# Changes to a minibinder against a thioesterase domain-containing protein

The target is a thioesterase domain-containing protein from Halobacteria.

Target sequence: MSLEEIMSQMPFADHLDIEVTEAVDGRATATLTLNDFHSSVPGRSIAHGGVAYALADTVGGAAVISLHYTATPTIDMRMDYLAPATTDLVAEAEVVRDGGSVAVADVTVSDTEGTDVATARGTYKTSGAADETAWGAGGRGSLPGRNGGGEKDE

Starting minibinder: QRAREEMRELQRDVIRKHLGRSEAEMRRILENLQDLVRPLSDYFSPEERRRLIEEAMREFRRLKRQ

Folding the sequences together gives this model.
Amino acid sequence: MSLEEIMSQMPFADHLDIEVTEAVDGRATATLTLNDFHSSVPGRSIAHGGVAYALADTVGGAAVISLHYTATPTIDMRMDYLAPATTDLVAEAEVVRDGGSVAVADVTVSDTEGTDVATARGTYKTSGAADETAWGAGGRGSLPGRNGGGEKDE
Amino acid sequence: QRAREEMRELQRDVIRKHLGRSEAEMRRILENLQDLVRPLSDYFSPEERRRLIEEAMREFRRLKRQ
């Protein structure tokens, strides 16, 4: 059993037919086997944009997990959809920043013909700190900003 | 028995992938791994979990000396 196998067995990845094939030292690869249930078009196998998003988020998380083996909730992911997803897909992720509490990964998604289907950048929580709040303990106190401009009530 | 063998295989996979890490980093990674795979690790008492990590650390040291 390996990290790749554990990640491929996550219920959502398994349900979507996503397989993490490699996850090591901040790089990961995953595949999606295209089926009719992925499709946004009746009678054709053209994957919904949300499917490519799920693949990208999964492989980005795998890349981050492979650095420290901690749970890595997604903070944000921005994706550019470049071409229709009409074949099986391959996604590759690389961590480009590994901070103390946040990591950033770049993802490319391509089809079996080598066409870029999508690109993405994901931001993941990486600290071993307890995560009862996404903004840390005391939220408002940890931000340099204000909480509503001229209001005096806090 | 089977859960223990699965944990050993997983720890070995991590060791092979990260032989360049320090002992402190490897121990931290192995501790994190047990938390990451909680359903599997929940089959073990805290003493057994510590023993599995120490076993893995001995293997790590042995492989680094090669």

Every structure and binding outcome described here was predicted by computer, and none was measured.

Candidate 1. The change was K17R, in the binder's first helix, where the lysine formed a salt bridge with target E4 and rested against target V24. What K17R did to predicted binding was weaken it. The arginine kept the bridge and hydrogen-bonded to the backbone of target A23, but it left V24, and binder H18 lost a hydrogen bond to target D25. Charge alone was apparently not enough, and lysine's shape may have fitted better. The change was dropped.

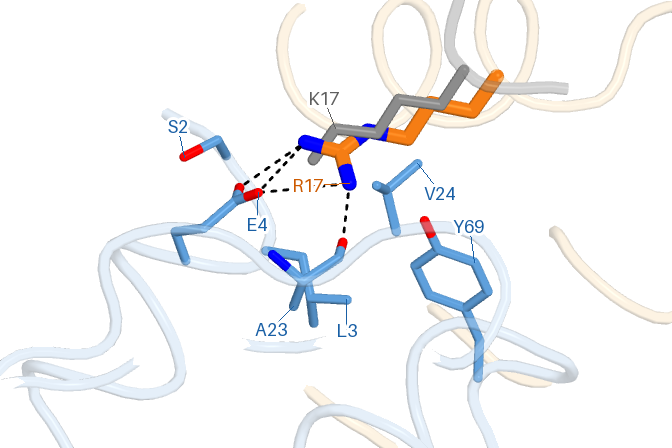
K17R near target E4, A23 and V24, with the old side chain in gray, the new one in orange and the target's residues in blue. In every panel, a dashed line is a polar contact in that particular model; the text follows the consensus of the predictions, so the two can differ.

Candidate 2. D13T changed a first-helix aspartate that lay against target S2, close to the like charge of target E4. In summary, D13T was a predicted setback, and it was discarded. Removing a repulsion might have been expected to help, but the variant could not be placed reliably on the target, so no contacts explained the result.

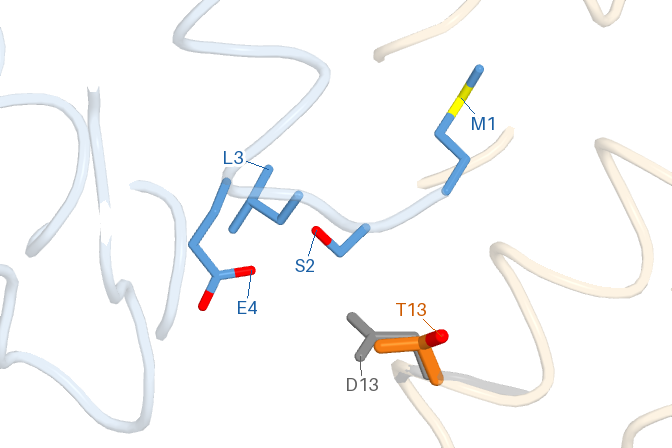
D13T near target S2 and E4, with the variant laid onto the earlier design's pose.

Candidate 3. K17T, R21E and L36Y were made together. Binder K17 paired with target E4. R21, in the loop after the first helix, formed a salt bridge with target D25 and a hydrogen bond to the backbone of target L67. L36, in the second helix, touched target Y69 and A71. The model said the set greatly weakened the interface, and the starting design stayed. No trustworthy arrangement emerged. Removing one positive charge and reversing another beside acidic target residues could have been costly, but no change could be blamed individually.

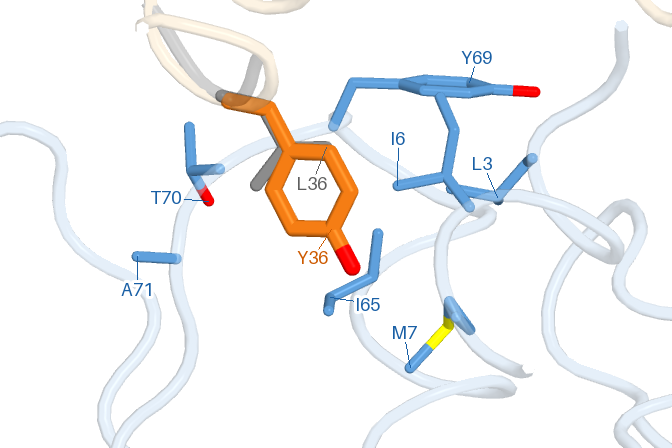
L36Y near target Y69, T70 and A71, with the variant laid onto the earlier design's pose.

Candidate 4. L36Y was made alone, replacing the leucine that sat against target Y69 and A71. Relative to the best design so far, it made the predicted interaction weaker, and it was not kept. The binder's placement was again uncertain. A rigid ring with a polar hydroxyl may have fitted poorly in the leucine's space, and it probably contributed to the result of candidate 3.

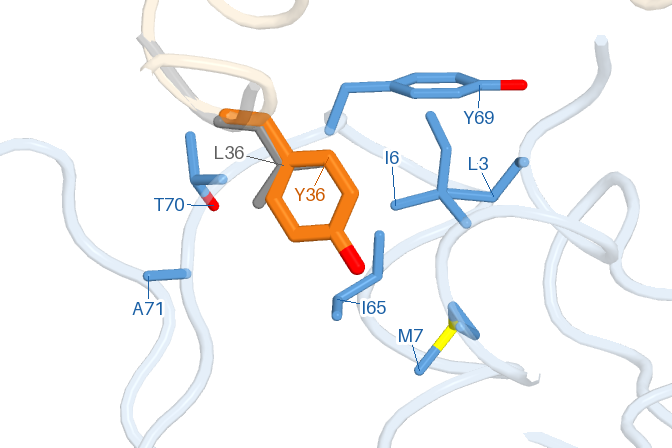
L36Y alone, near target I65, Y69 and A71, with the variant laid onto the earlier design's pose.

Candidate 5. H18N changed a loop histidine that hydrogen-bonded to target D25 and Y69 and also leaned on Y69. What H18N did to predicted binding was strengthen it greatly, making this the best design so far. The asparagine kept only the hydrogen bond to Y69. The binder shifted, R21 lost its bridge to target D25, and binder L10 and L36 both reached target L3. The smaller residue seemingly let the binder trade polar contacts, which compete with water, for closer hydrophobic packing.

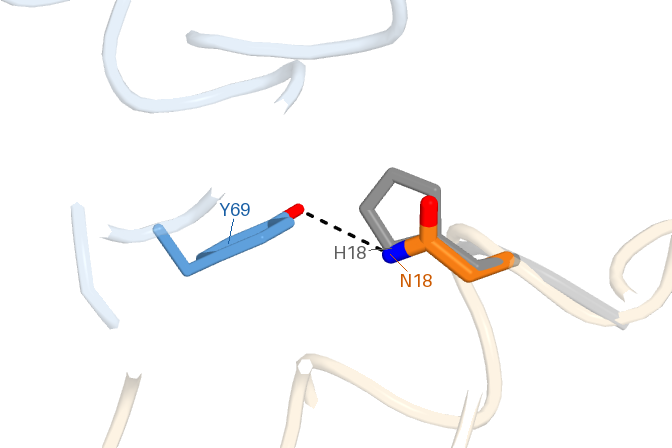
H18N beside target Y69, with the old binder laid onto the new pose.

Candidate 6. K17R was tried on the design carrying N18, whose lysine still touched target E4 and V24. In summary, it was a large predicted setback, and K17 stayed. As before, arginine kept the E4 bridge and exchanged V24 for the backbone of target A23. This time the binder moved: its L10 and L36 both left target L3, and L10 also left target S2. The penalty may have been larger because the packing gained with N18 was undone.

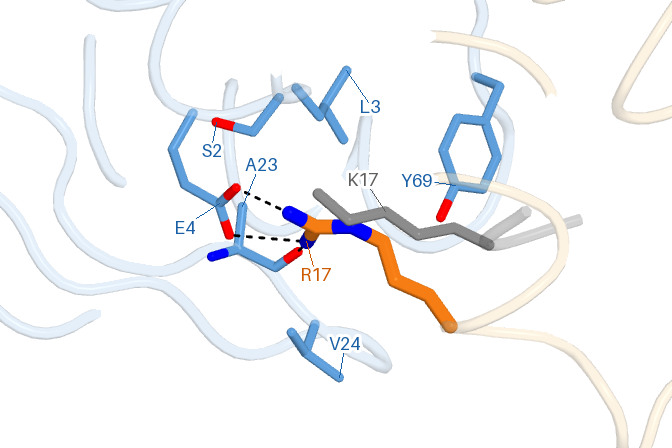
K17R in the N18 design, near target L3, E4, A23 and V24.

Candidate 7. The changes were E6L, S41T and Y43S. Binder E6, in the first helix, only grazed target M1, while S41 in the third helix and Y43 in the following loop had no lasting contact with the target. The model said the set strengthened the interface, and all three changes were carried forward. L6 settled against M1, a natural partner for a nonpolar side chain, whereas T41 and S43 still made no stable contact. That packing was a possible reason, but the leucine was not tested alone.

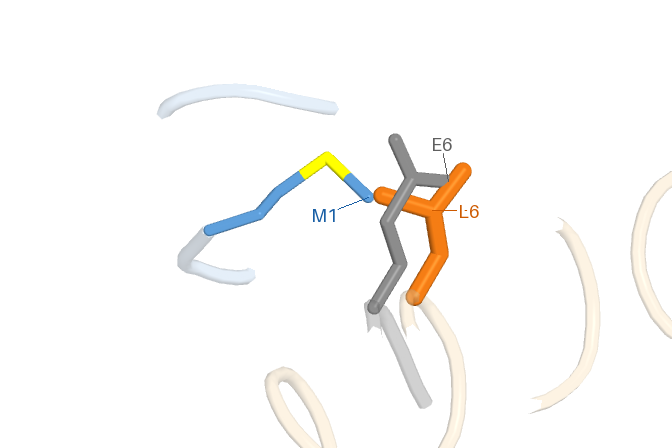
E6L beside target M1.

Candidate 8. I29K, N32L and L33I all fell in the binder's second helix. I29 rested on target Y69, and L33 just brushed it. N32 hydrogen-bonded to the backbone of target H68 and lay against target Y69 and T70. Relative to the best design so far, the set made the predicted interaction much weaker, and it was dropped. All three new residues touched Y69, and K29 took over from binder R21 in bonding to the backbone of target L67. However, L32 lost H68 and T70, and the binder shifted, pulling L10 and L36 off target L3. These losses apparently outweighed the new polar contacts, including R21's restored bridge to target D25.

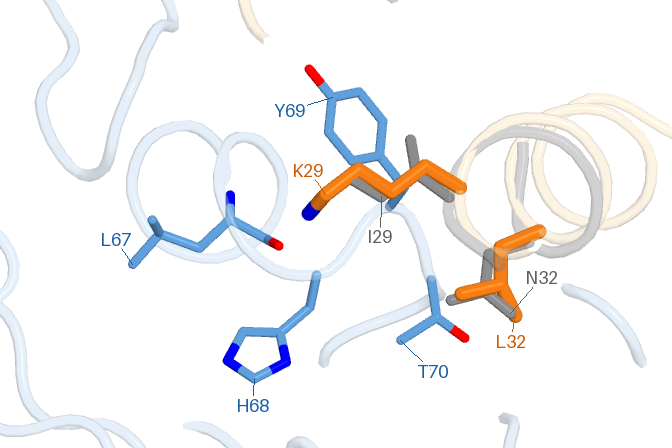
N32L and I29K near target L67, H68, Y69 and T70.

Candidate 9. N32R changed only the asparagine that met target H68, Y69 and T70. What N32R did to predicted binding was weaken it, so N32 remained. The arginine kept the H68 hydrogen bond and the Y69 contact, and added a hydrogen bond to target S127. It lost T70, though, and binder L36 came off target L3. The compact asparagine probably seated this helix better than a long side chain could.

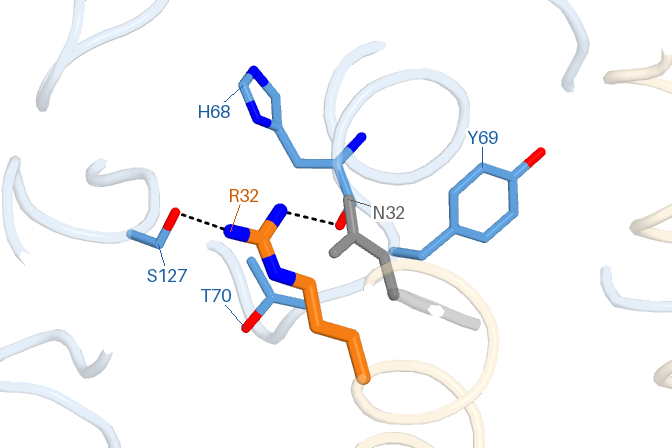
N32R near target H68, Y69, T70 and S127.

Candidate 10. L40I changed a third-helix leucine that had no persistent contact with the target. In summary, it was predicted to be neutral, and it was not adopted. The isoleucine only skimmed target I6, presumably too lightly for an exchange of similar hydrophobic residues to matter.

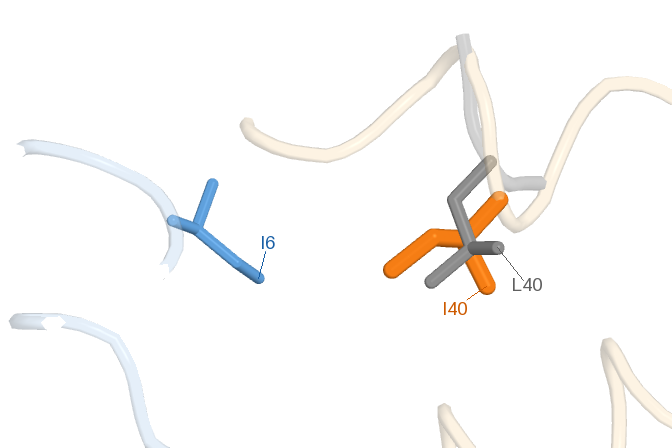
L40I near target I6.

Candidate 11. L63R put a charge in the binder's fourth helix, where the leucine did not engage the target. The model said L63R left the interface essentially intact, and the best design so far stood. The arginine did not engage the target either, which likely explained why so different a side chain had so little effect.

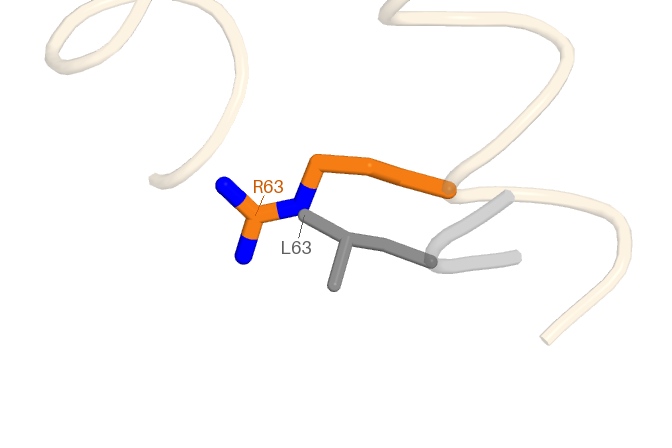
L63R, with no target residue close enough to be drawn.

Candidate 12. A3R changed an alanine near the start of the binder's first helix, clear of the target. Relative to the best design so far, it made the predicted interaction neither stronger nor weaker, and it was not kept. Despite its length, the arginine found no stable partner on the target, so its charge seemingly had little to act on.

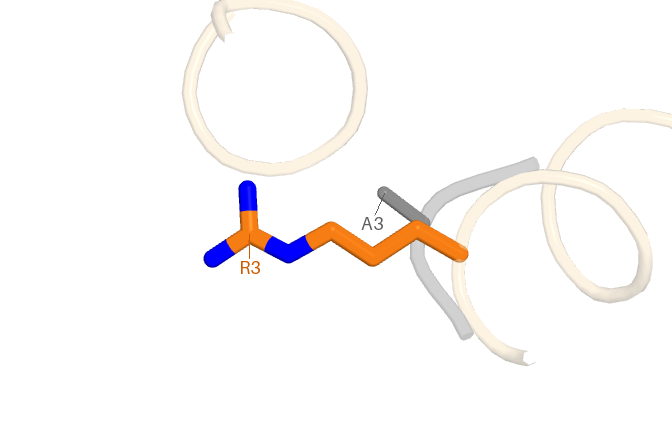
A3R, with no target residue near enough to be shown.

Candidate 13. N32G, V37W and R49S were combined. Binder N32 held target H68, Y69 and T70. V37, in the loop after the second helix, lightly touched target L3 and I6, and R49 in the fourth helix lay outside the interface. What the set did to predicted binding was weaken it sharply, and it was discarded. W37 pressed on I6 and S49 made no lasting contact, while G32 retained only a faint touch on Y69. The binder shifted, and its L36 left target L3. Either the missing asparagine side chain or the bulky tryptophan could have unsettled the fit.

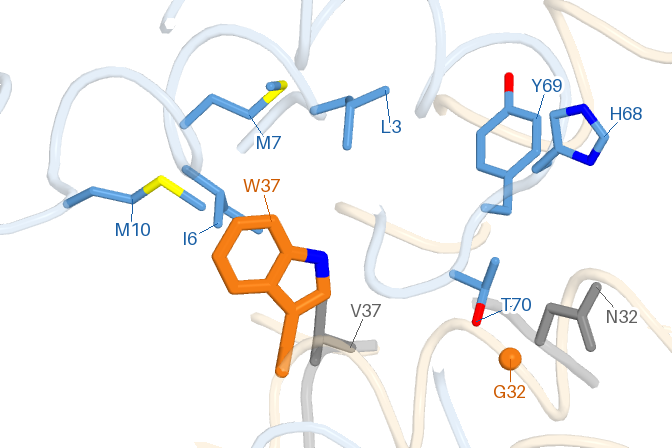
V37W and N32G near target L3, I6, H68, Y69 and T70.

Candidate 14. The changes were D13E, L36M and D42L. Binder D13 lay on target S2 near E4, L36 touched target L3, Y69, T70 and A71, and D42 in the third helix formed a salt bridge with target R140. In summary, the set was a large predicted setback, and none of it was kept. E13 added a hydrogen bond to the L3 backbone but remained near E4's negative charge. M36 kept the leucine's partners and added target I65, while L42 lost the bridge. With so much preserved, the contacts did not readily explain the size of the drop.

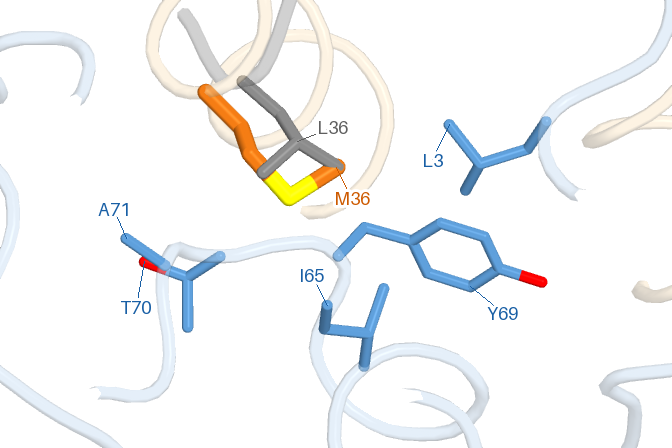
L36M among target L3, I65, Y69, T70 and A71.

Candidate 15. E9G, N32F and L36F were made together. Binder E9, in the first helix, hydrogen-bonded to the backbone of target M1, while N32 and L36 lay along the target's Y69 loop. The model said the set weakened the interface, and it was dropped. G9 lost its hydrogen bond, and F32 kept target Y69 and T70 but could not bond to H68. The binder shifted, and F36 left the loop to sit among target L3, I6, M7, M10 and I65. This wider hydrophobic contact and new backbone hydrogen bonds at target M1 and L3 apparently failed to repay the losses.

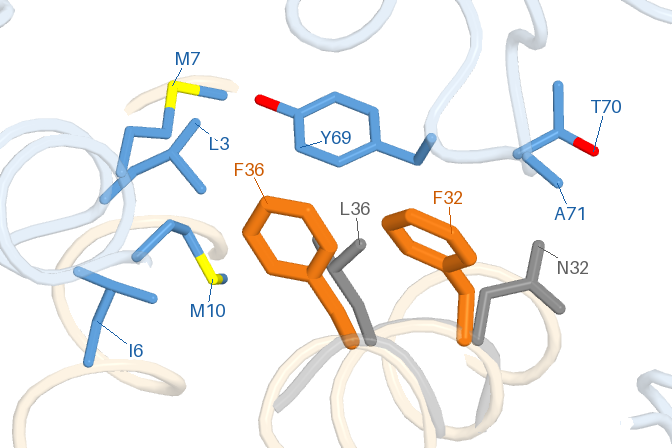
L36F and N32F near target L3, I6, M7, M10 and Y69, with the old binder laid onto the new pose.

Candidate 16. L6E, L10G and L33Q each replaced a binder leucine. L6 rested on target M1, L10 in the same helix covered target S2, L3 and I6, and L33 grazed target Y69. Relative to the best design so far, the set made the predicted interaction much weaker, and it was not adopted. E6 still touched M1 and Q33 lay against Y69, but G10 only brushed M1. Binder E9 and N18 lost their hydrogen bonds, and L36 left target L3. Removing the L10 side chain was the likeliest cause, since glycine offers almost no packing surface and destabilizes helices, but that change was not isolated.

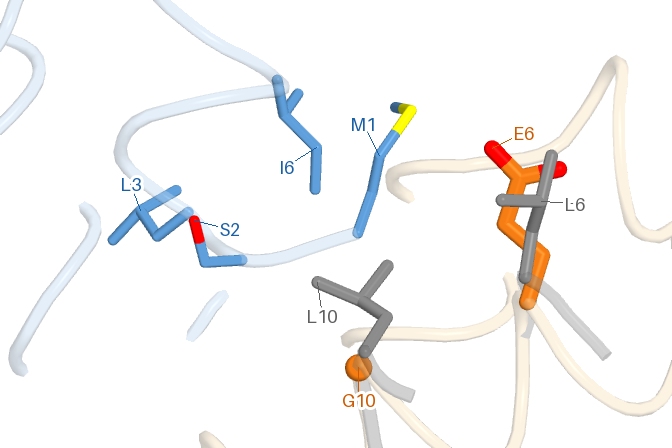
L10G and L6E near target M1, S2, L3 and I6.

Candidate 17. L6E was combined with D42E and L63R. Binder L6 touched target M1, D42 paired with target R140, and L63 lay off the interface. What the set did to predicted binding was leave it about as it was, so the best design so far stayed. E6 still lay against M1, R63 remained out of contact, and E42 did not keep the salt bridge. Unless the changes offset one another, neither L6 nor that bridge was essential. This cast doubt on crediting the leucine for candidate 7 or blaming the lost bridge for candidate 14.

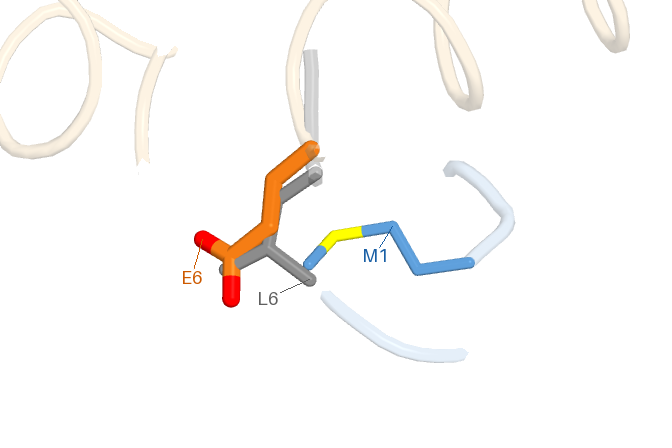
L6E beside target M1.

The best design overall was candidate 7, which carried E6L, H18N, S41T and Y43S. Its interface was predicted with confidence, and its computed binding was far better than that of the starting design.

Final minibinder: QRARELMRELQRDVIRKNLGRSEAEMRRILENLQDLVRPLTDSFSPEERRRLIEEAMREFRRLKRQ

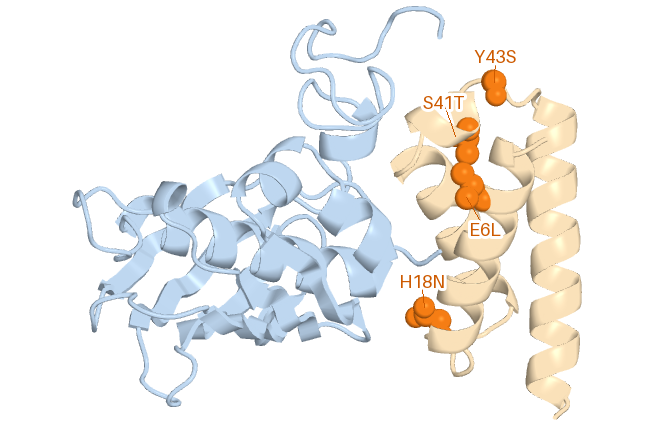
The whole final complex, with the target in pale blue, the binder in pale orange and the side chains that differ from the start as orange spheres.

The predictions favored a binder that gripped both the target's N-terminal segment and its Y69 loop. Leucines at binder positions 10 and 36 converged on target L3, with L36 also reaching the loop, and every candidate that lost L36's contact with L3 fared worse. Binder V14 and I29 supplied nonpolar packing against Y69. Compact polar side chains suited positions 18 and 32, where asparagines hydrogen-bonded to target Y69 and the H68 backbone, respectively. Position 17 favored lysine, reaching target E4 and V24, and position 13 favored its aspartate despite the nearby negative charge. Binder E9 and R21 bonded to the target backbone, although neither was changed alone.

The predictions argued against arginine at binder positions 17 or 32, threonine at 13 and tyrosine at 36. With less certainty, they also disfavored glycine at 10, other replacements of N32, and methionine or phenylalanine at 36. The changes tried at positions 3, 40 and 63 made little difference, and salt bridges to target D25 and R140 appeared dispensable. Above all, an added contact was seldom worth a disturbance to the packing around target L3 and Y69.